The surface this nanobody covers lies where the ends of two helices meet neighbouring loops and a short stretch of strand. It belongs to the UPF0235 protein KDK74_05485 from Opitutaceae, and it mixes charged side chains with small nonpolar patches and exposed backbone. Nothing here was measured: every structure and every effect on binding is a model's prediction.

Target sequence: MNSCLITIKAVPNAARSEIIGWMGDVLKVRLKAPPVDGKANAELCRFLAATLGLPKSAVTLATGGSSREKRVRIEDLTLDEVHRQITRP

Starting nanobody: QVQLQESGGGLVQPGGSLRLSCAASGFTDSIRIMGWFRQAPGKEREFVAASFRLISRTNYADSVKGRFTISTDNAKNTVYLQMNSLNSGDTAVYYCAAKRPGRGGIYWEEGYDYWGQGTQVTVSS

In silico complex, binder last:
């Protein structure tokens, strides 16, 4: 079973959800969602799943529900595979 | 700059099969995903299938699962869509699309950077 944990720095209230890039091992992500009532957390997981072509259940919040810095568990992909898909050449 | 060229469309009877091809040319090294969308008259362009170039992953719209198969020949920068068990609901213009890394999801047209001109598939009795 391949899975990985990714540390995310989330920026809510963006005009669109998008990956900004890596800051070391931390992935900076803008989210089209307010930072209330778990909306940003739900959008983060939805957006990453859609970006990686994974079902919604394959991307879950591991820690940091009320924090801008979060840990997200991604099923079915290794960390290297995630990097290859989202890191710009 | 990437150019996409679809081929393989045509007229087919219900229950029949077609195989679409899409060849990519130009600066293709940054492409991470190639896929297919379709648009029936009077409807919005909808996701059909996507194939990831650097990992072994494919995705399908629910309406085509089990009938359509996407595949790739990376040496030729070509993606294929094998369409089996076609029905009238599959009649549409099929568009090839290509996506660079990191931006947007795979299921919506605004997530894709390059588009072909489309190829017509018509399923008629």
């Amino acid at each position: 079973m391949n899975s990985c944990l990714i540390t995310i720095k989330a920026v809510p209230n963006a005009a669109r959800s998008e990956i900004i890039g890596w800051m070391g091992d931390v992935l900076k992500v803008r989210l089209k969602a307010p930072p209330v009532d778990g909306k940003a957390n739900a959008e983060l997981c939805r957006f990453l799943a859609a970006t990686l072509g994974l079902p919604k259940s394959a991307v879950t919040l591991a820690t940091g529900g009320s924090s801008r810095e979060k840990r997200v568990r991604i099923e079915d992909l290794t960390l290297d595979e995630v990097h290859r898909q989202i890191t710009r050449p | 700059q990437v150019q996409l060229q679809e081929s393989g469309g045509g007229l087919v009877q219900p229950g029949g099969s077609l195989r679409l091809s899409c060849a990519a040319s130009g600066f293709t090294d940054s492409i991470r995903i190639m896929g297919w969308f379709r648009q029936a008259p009077g409807k919005e362009r909808e996701f059909v299938a996507a194939s990831f170039r650097l990992i072994s992953r494919t995705n399908y719209a629910d309406s085509v699962k089990g009938r359509f198969t996407i595949s790739t020949d990376n040496a030729k920068n070509t993606v294929y869509l094998q369409m089996n068990s076609l029905n009238s609901g599959d009649t549409a213009v099929y568009y090839c699309a290509a996506k660079r890394p990191g931006r947007g999801g795979i299921y919506w047209e605004e997530g894709y950077d390059y588009w072909g001109q489309g190829t017509q598939v018509t399923v008629s009795s």

Residues are numbered sequentially along each chain, not by an antibody scheme. Each design alters the incumbent, the best nanobody so far.

The first swap is F52I, in CDR2, where the binder's Phe52 rests against the target's Leu52, Gly53 and Gln85. The predicted verdict on F52I is reduced binding. No reliable pose emerges, perhaps because a branched side chain cannot cover this shallow patch as a flat ring does.

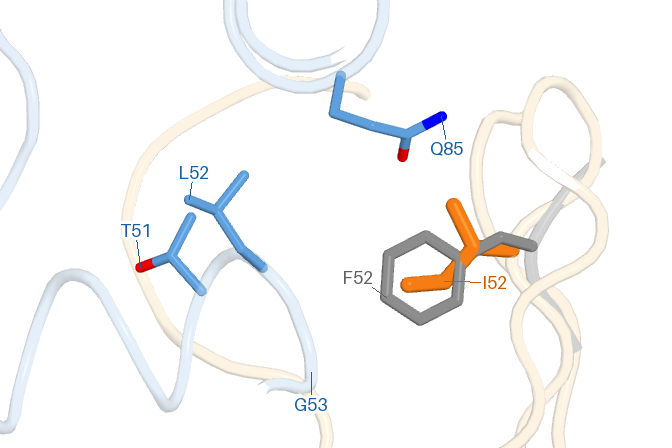
F52I laid onto the incumbent's pose, with the old side chain gray, the new one orange, and target Leu52, Gly53 and Gln85 blue. Each close-up shows one of several predicted models, with close polar atoms joined by dashes; some don't hold up in repeat predictions, and the text doesn't count them.

R32K alters the binder's Arg32, in CDR1, which hydrogen-bonds to the backbone of target Arg84. The variant is modelled as a worse binder than the incumbent, and its placement is uncertain. Lysine keeps the charge, so the reach and hydrogen-bonding geometry of arginine probably matter.

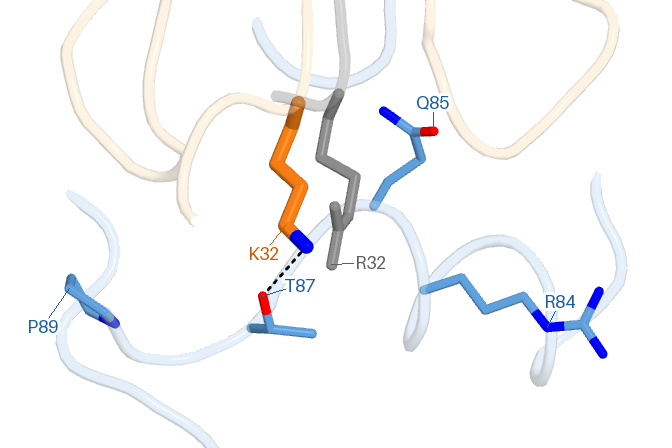
R32K beside target Arg84, Gln85, Thr87 and Pro89.

I33V shortens the neighbouring Ile33, which only grazes target Thr51 and Gln85. If tested, it should come out ahead, and it becomes the incumbent. Val33 still brushes Gln85. Elsewhere, binder Ile55 meets target Leu77 and binder Arg103 leans on target Glu18, though binder Arg100 nears the like-charged target Arg88. The loops may settle differently, but valine's own contacts do not explain the gain.

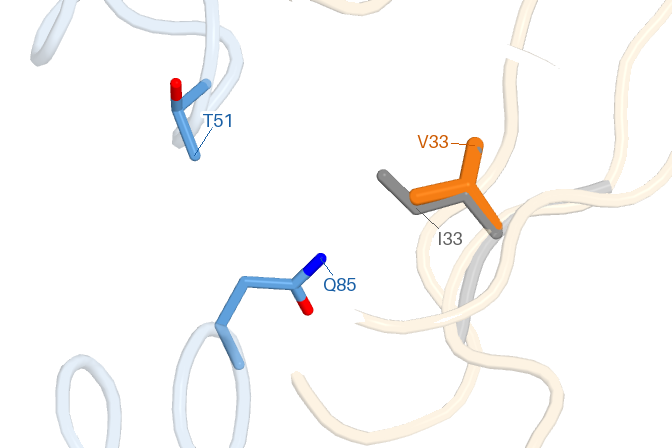
I33V beside target Thr51 and Gln85.

In CDR3, Y107S replaces a tyrosine lying against target Ala50. The computed verdict is sharply reduced binding. The model finds no convincing arrangement, which suggests that this small nonpolar spot needs a broad cover.

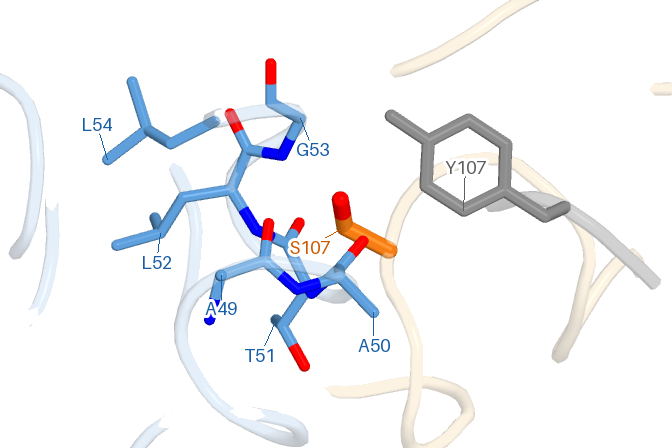
Y107S laid onto the incumbent's pose near target Ala50, Thr51 and Gly53.

L54P changes the binder's Leu54, a CDR2 residue touching target Arg84. The variant is predicted to be a far worse binder than the incumbent, with no dependable pose. Proline restricts the backbone and removes its amide hydrogen, either of which could upset this loop.

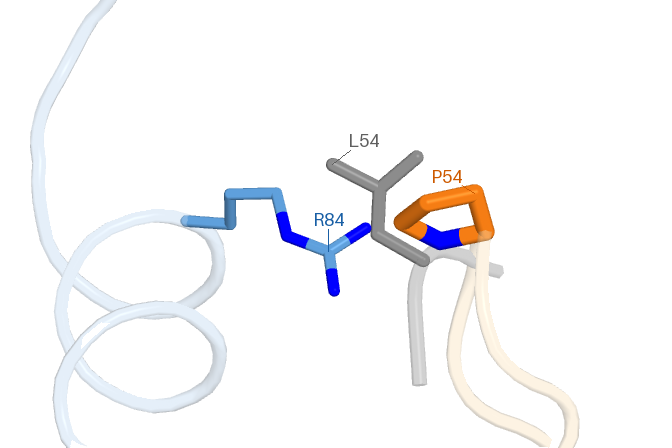
L54P laid onto the incumbent's pose beside target Arg84.

L54W puts a large ring in place of the same leucine against target Arg84. It should come out far behind the incumbent. Docking is again unresolved, and the site plausibly has room only for a modest side chain.

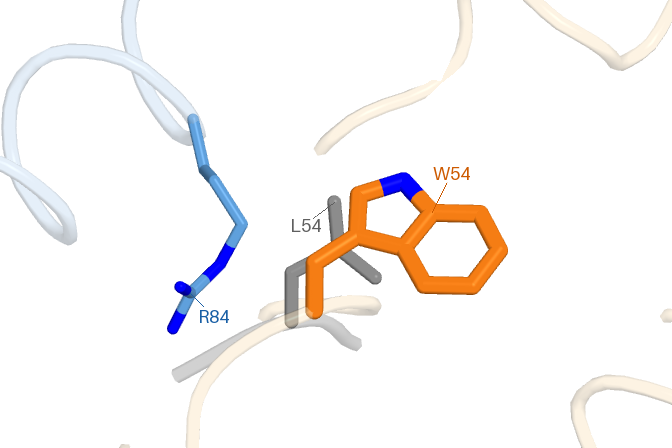
L54W beside target Arg84.

P101K alters CDR3 where Pro101 nestles against target Ile86, Thr87 and Arg88 and makes a backbone hydrogen bond to that arginine. The predicted verdict is a large loss of binding. No trustworthy complex forms; lysine probably loosens the loop while bringing positive charge toward Arg88.

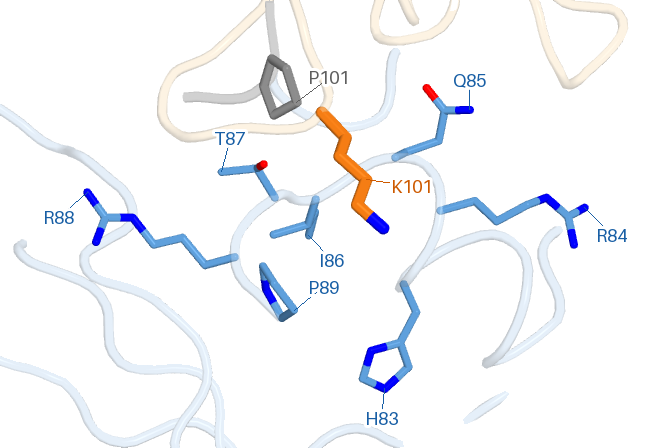
P101K near target Ile86, Thr87 and Arg88.

R57P replaces a CDR2 arginine that lies along the target's Gly53 and Leu54. The variant is expected to bind far less well than the incumbent, and the model cannot place it securely. Proline lacks the reach to cover that loop and may also distort the binder's backbone.

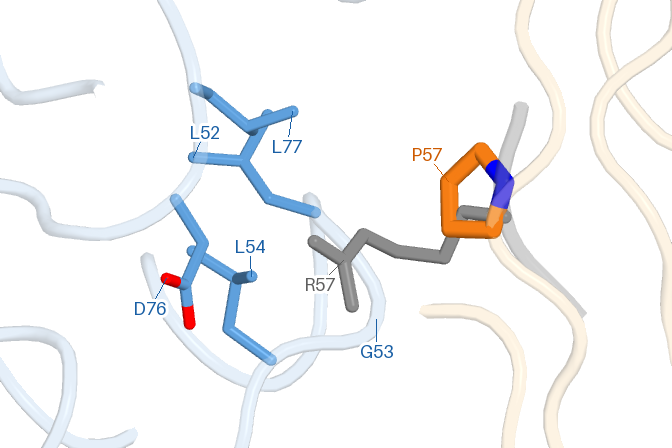
R57P laid onto the incumbent's pose near target Gly53 and Leu54.

F52R returns to the binder's ring over target Leu52, Gly53 and Gln85. If tested, it should fall far behind. No settled pose results, and together with isoleucine this points to a preference for an uncharged aromatic face.

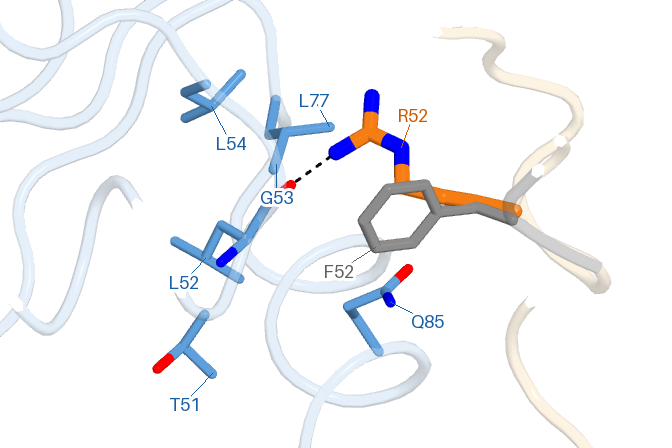
F52R near target Leu52, Gly53 and Gln85.

Y107W enlarges the binder's ring against target Ala50. The modelled verdict is improved binding, and this design takes over as incumbent. Trp107 keeps that contact, while binder Arg32 gains a hydrogen bond to the backbone of target Thr87 and binder Arg100 no longer crowds target Arg88. Set beside serine, the result suggests that more aromatic surface suits this spot.

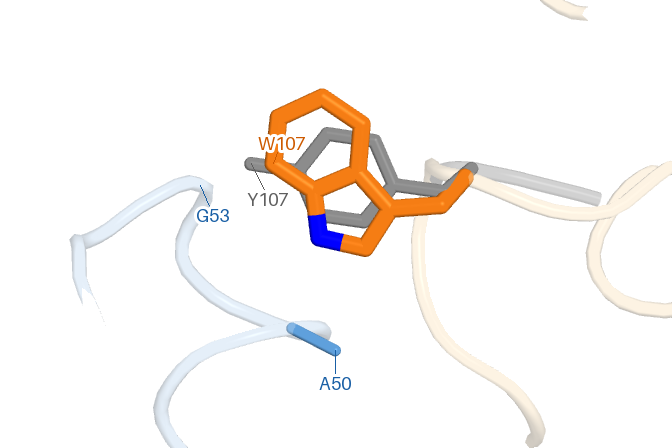
Y107W beside target Ala50 and Gly53.

G102M adds a side chain to a CDR3 glycine whose backbone hydrogen-bonds to that of target Ile19. The variant is predicted to be a worse binder than the incumbent. Met102 touches target Ile19 and Arg88, but the backbone bond disappears. The added contact apparently cannot repay that loss, even though a like-charge encounter between binder Arg103 and target Arg16 also goes.

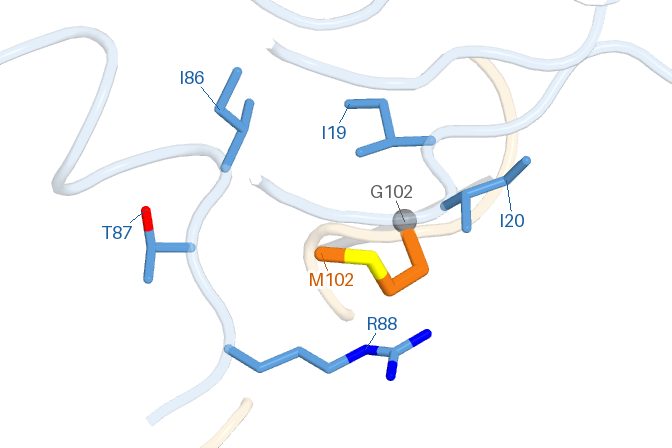
G102M near target Ile19 and Arg88.

L54V/R103V/G104E combines swaps in CDR2 and CDR3. Binder Leu54 touches target Arg84 and bonds to it through the backbone, Arg103 sits near the like-charged target Arg16, and Gly104 skims target Ser17, Phe47 and Thr51. The design should come out ahead, and all three swaps are carried forward.

Val54 retains the Arg84 contacts and adds target Gln85, while Val103 rests against Arg16 without repelling it. Glu104 hydrogen-bonds to the backbone of Ser17 and forms salt bridges with target Lys32 and Arg46, despite the nearby target Glu43. Binder Arg57 also gains contact with target Gly53. Better charge matching is a plausible cause, but no single swap can be credited.

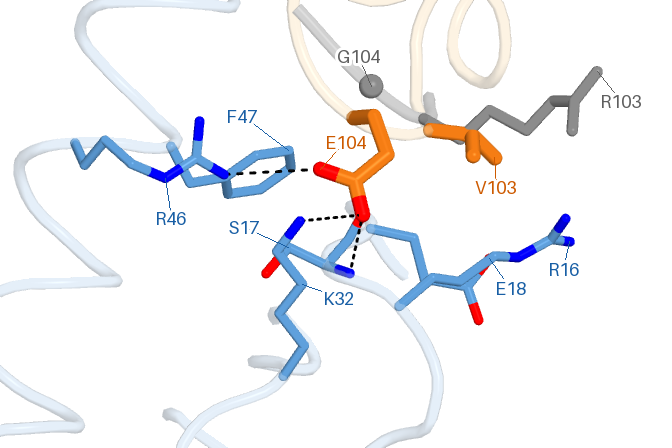
R103V/G104E near target Arg16, Ser17, Lys32 and Arg46.

G102M now enters this new background, where Gly102 still pairs with the backbone of target Ile19. The computed verdict is greatly reduced binding. This time no credible pose is found, reinforcing the inference that the close backbone approach leaves little room for a side chain.

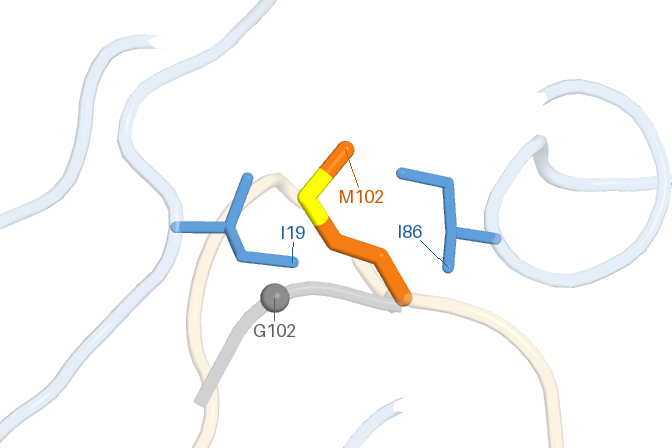
G102M near target Ile19 and Ile86.

R32T/F52M/G105P touches every CDR. Binder Arg32 bonds to the backbone of target Arg84 and contacts Gln85, Phe52 covers target Thr51 through Gly53 as well as Gln85, and Gly105 lightly meets target Phe47, Ala50 and Thr51. The variant is modelled as a far worse binder than the incumbent.

The pose shifts. Thr32 loses the hydrogen bond, Met52 keeps only Gly53 and Gln85, and Pro105 presses on Phe47 and Ala50. Binder Gly102 finds a backbone bond with target Gln85, but binder Val54 loses its bond to Arg84 and binder Ser30 leaves target Pro89. The blame cannot be apportioned, although the losses at positions 32 and 52 agree with the earlier single swaps.

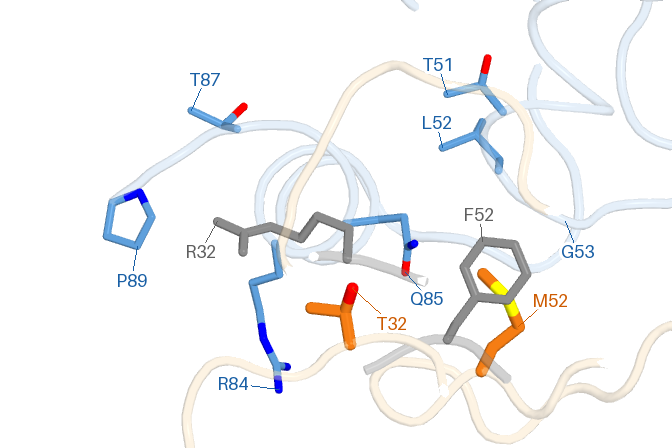
R32T/F52M near target Leu52, Gly53, Arg84 and Gln85.

E104R reverses the charge of the binder's glutamate, which bridges target Lys32 and Arg46 and bonds to Ser17. If tested, it should trail the incumbent by a wide margin. No firm pose remains, most likely because arginine repels the residues that glutamate attracts.

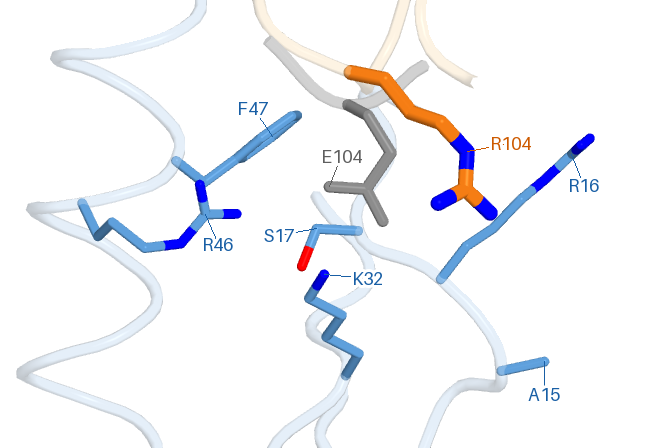
E104R laid onto the incumbent's pose near target Ser17, Lys32 and Arg46.

W108S removes a CDR3 ring that leans on target Arg46. The predicted verdict is improved binding, making this the incumbent. Ser108 has no lasting contact with the target, but binder Glu110 now reaches target Arg16. Shedding bulk may let the loop settle, though the contacts leave the cause unclear.

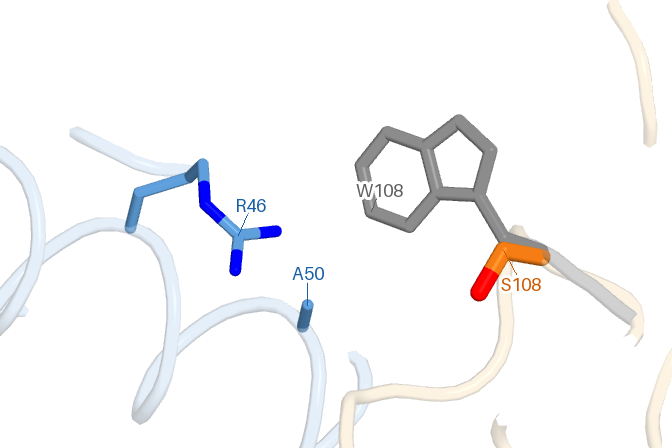
W108S near target Arg46 and Ala50.

E104V puts a neutral side chain in place of the glutamate held among target Ser17, Lys32 and Arg46. The variant is expected to be a far worse binder than the incumbent. Val104 keeps the backbone pairing with Ser17 and touches target Arg16, but the salt bridges vanish, as does the contact from binder Glu110. With the arginine result, this suggests that the carboxylate itself matters.

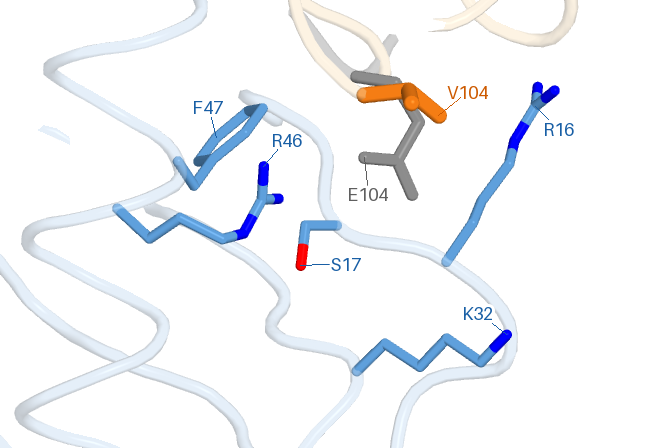
E104V near target Arg16, Ser17, Lys32 and Arg46.

The best design overall carries I33V/L54V/R103V/G104E/Y107W/W108S. It is predicted to bind far better than the starting nanobody, and its interface is modelled with confidence.

Final nanobody: QVQLQESGGGLVQPGGSLRLSCAASGFTDSIRVMGWFRQAPGKEREFVAASFRVISRTNYADSVKGRFTISTDNAKNTVYLQMNSLNSGDTAVYYCAAKRPGVEGIWSEEGYDYWGQGTQVTVSS

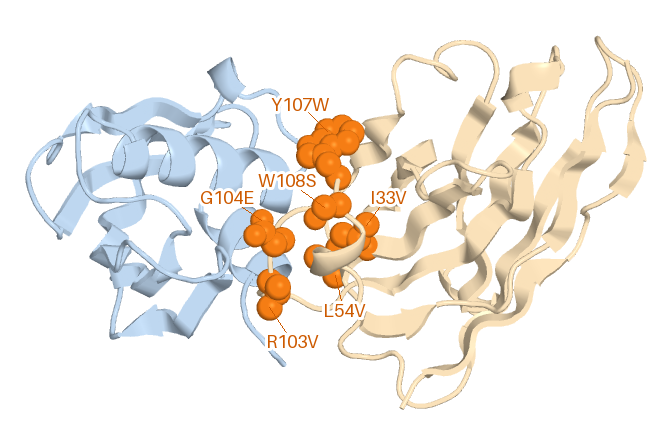
The final complex, with the target pale blue, the binder pale orange, and side chains that differ from the start as orange spheres.

Against this target, the predictions favor a CDR3 that combines backbone pairing with matched charge. Binder position 104 wants an acid facing target Lys32 and Arg46, position 102 a glycine against target Ile19, and position 101 a proline beside target Ile86 and Arg88. Position 107 prefers a large aromatic over target Ala50, whereas position 108 does better with serine than tryptophan.

In the other loops, the predictions favor phenylalanine at 52 over target Leu52, Gly53 and Gln85, with arginines at 32 and 57 reaching the backbone of target Arg84 and Gly53, respectively. Compact aliphatic residues suit 33, 54 and 103, though the valines at 54 and 103 are seen only in combination. They argue against positive charge at 52, 101 or 104, proline at 54 or 57, bulk at 54 or 102, and any swap that trades a backbone hydrogen bond for loose side-chain contact.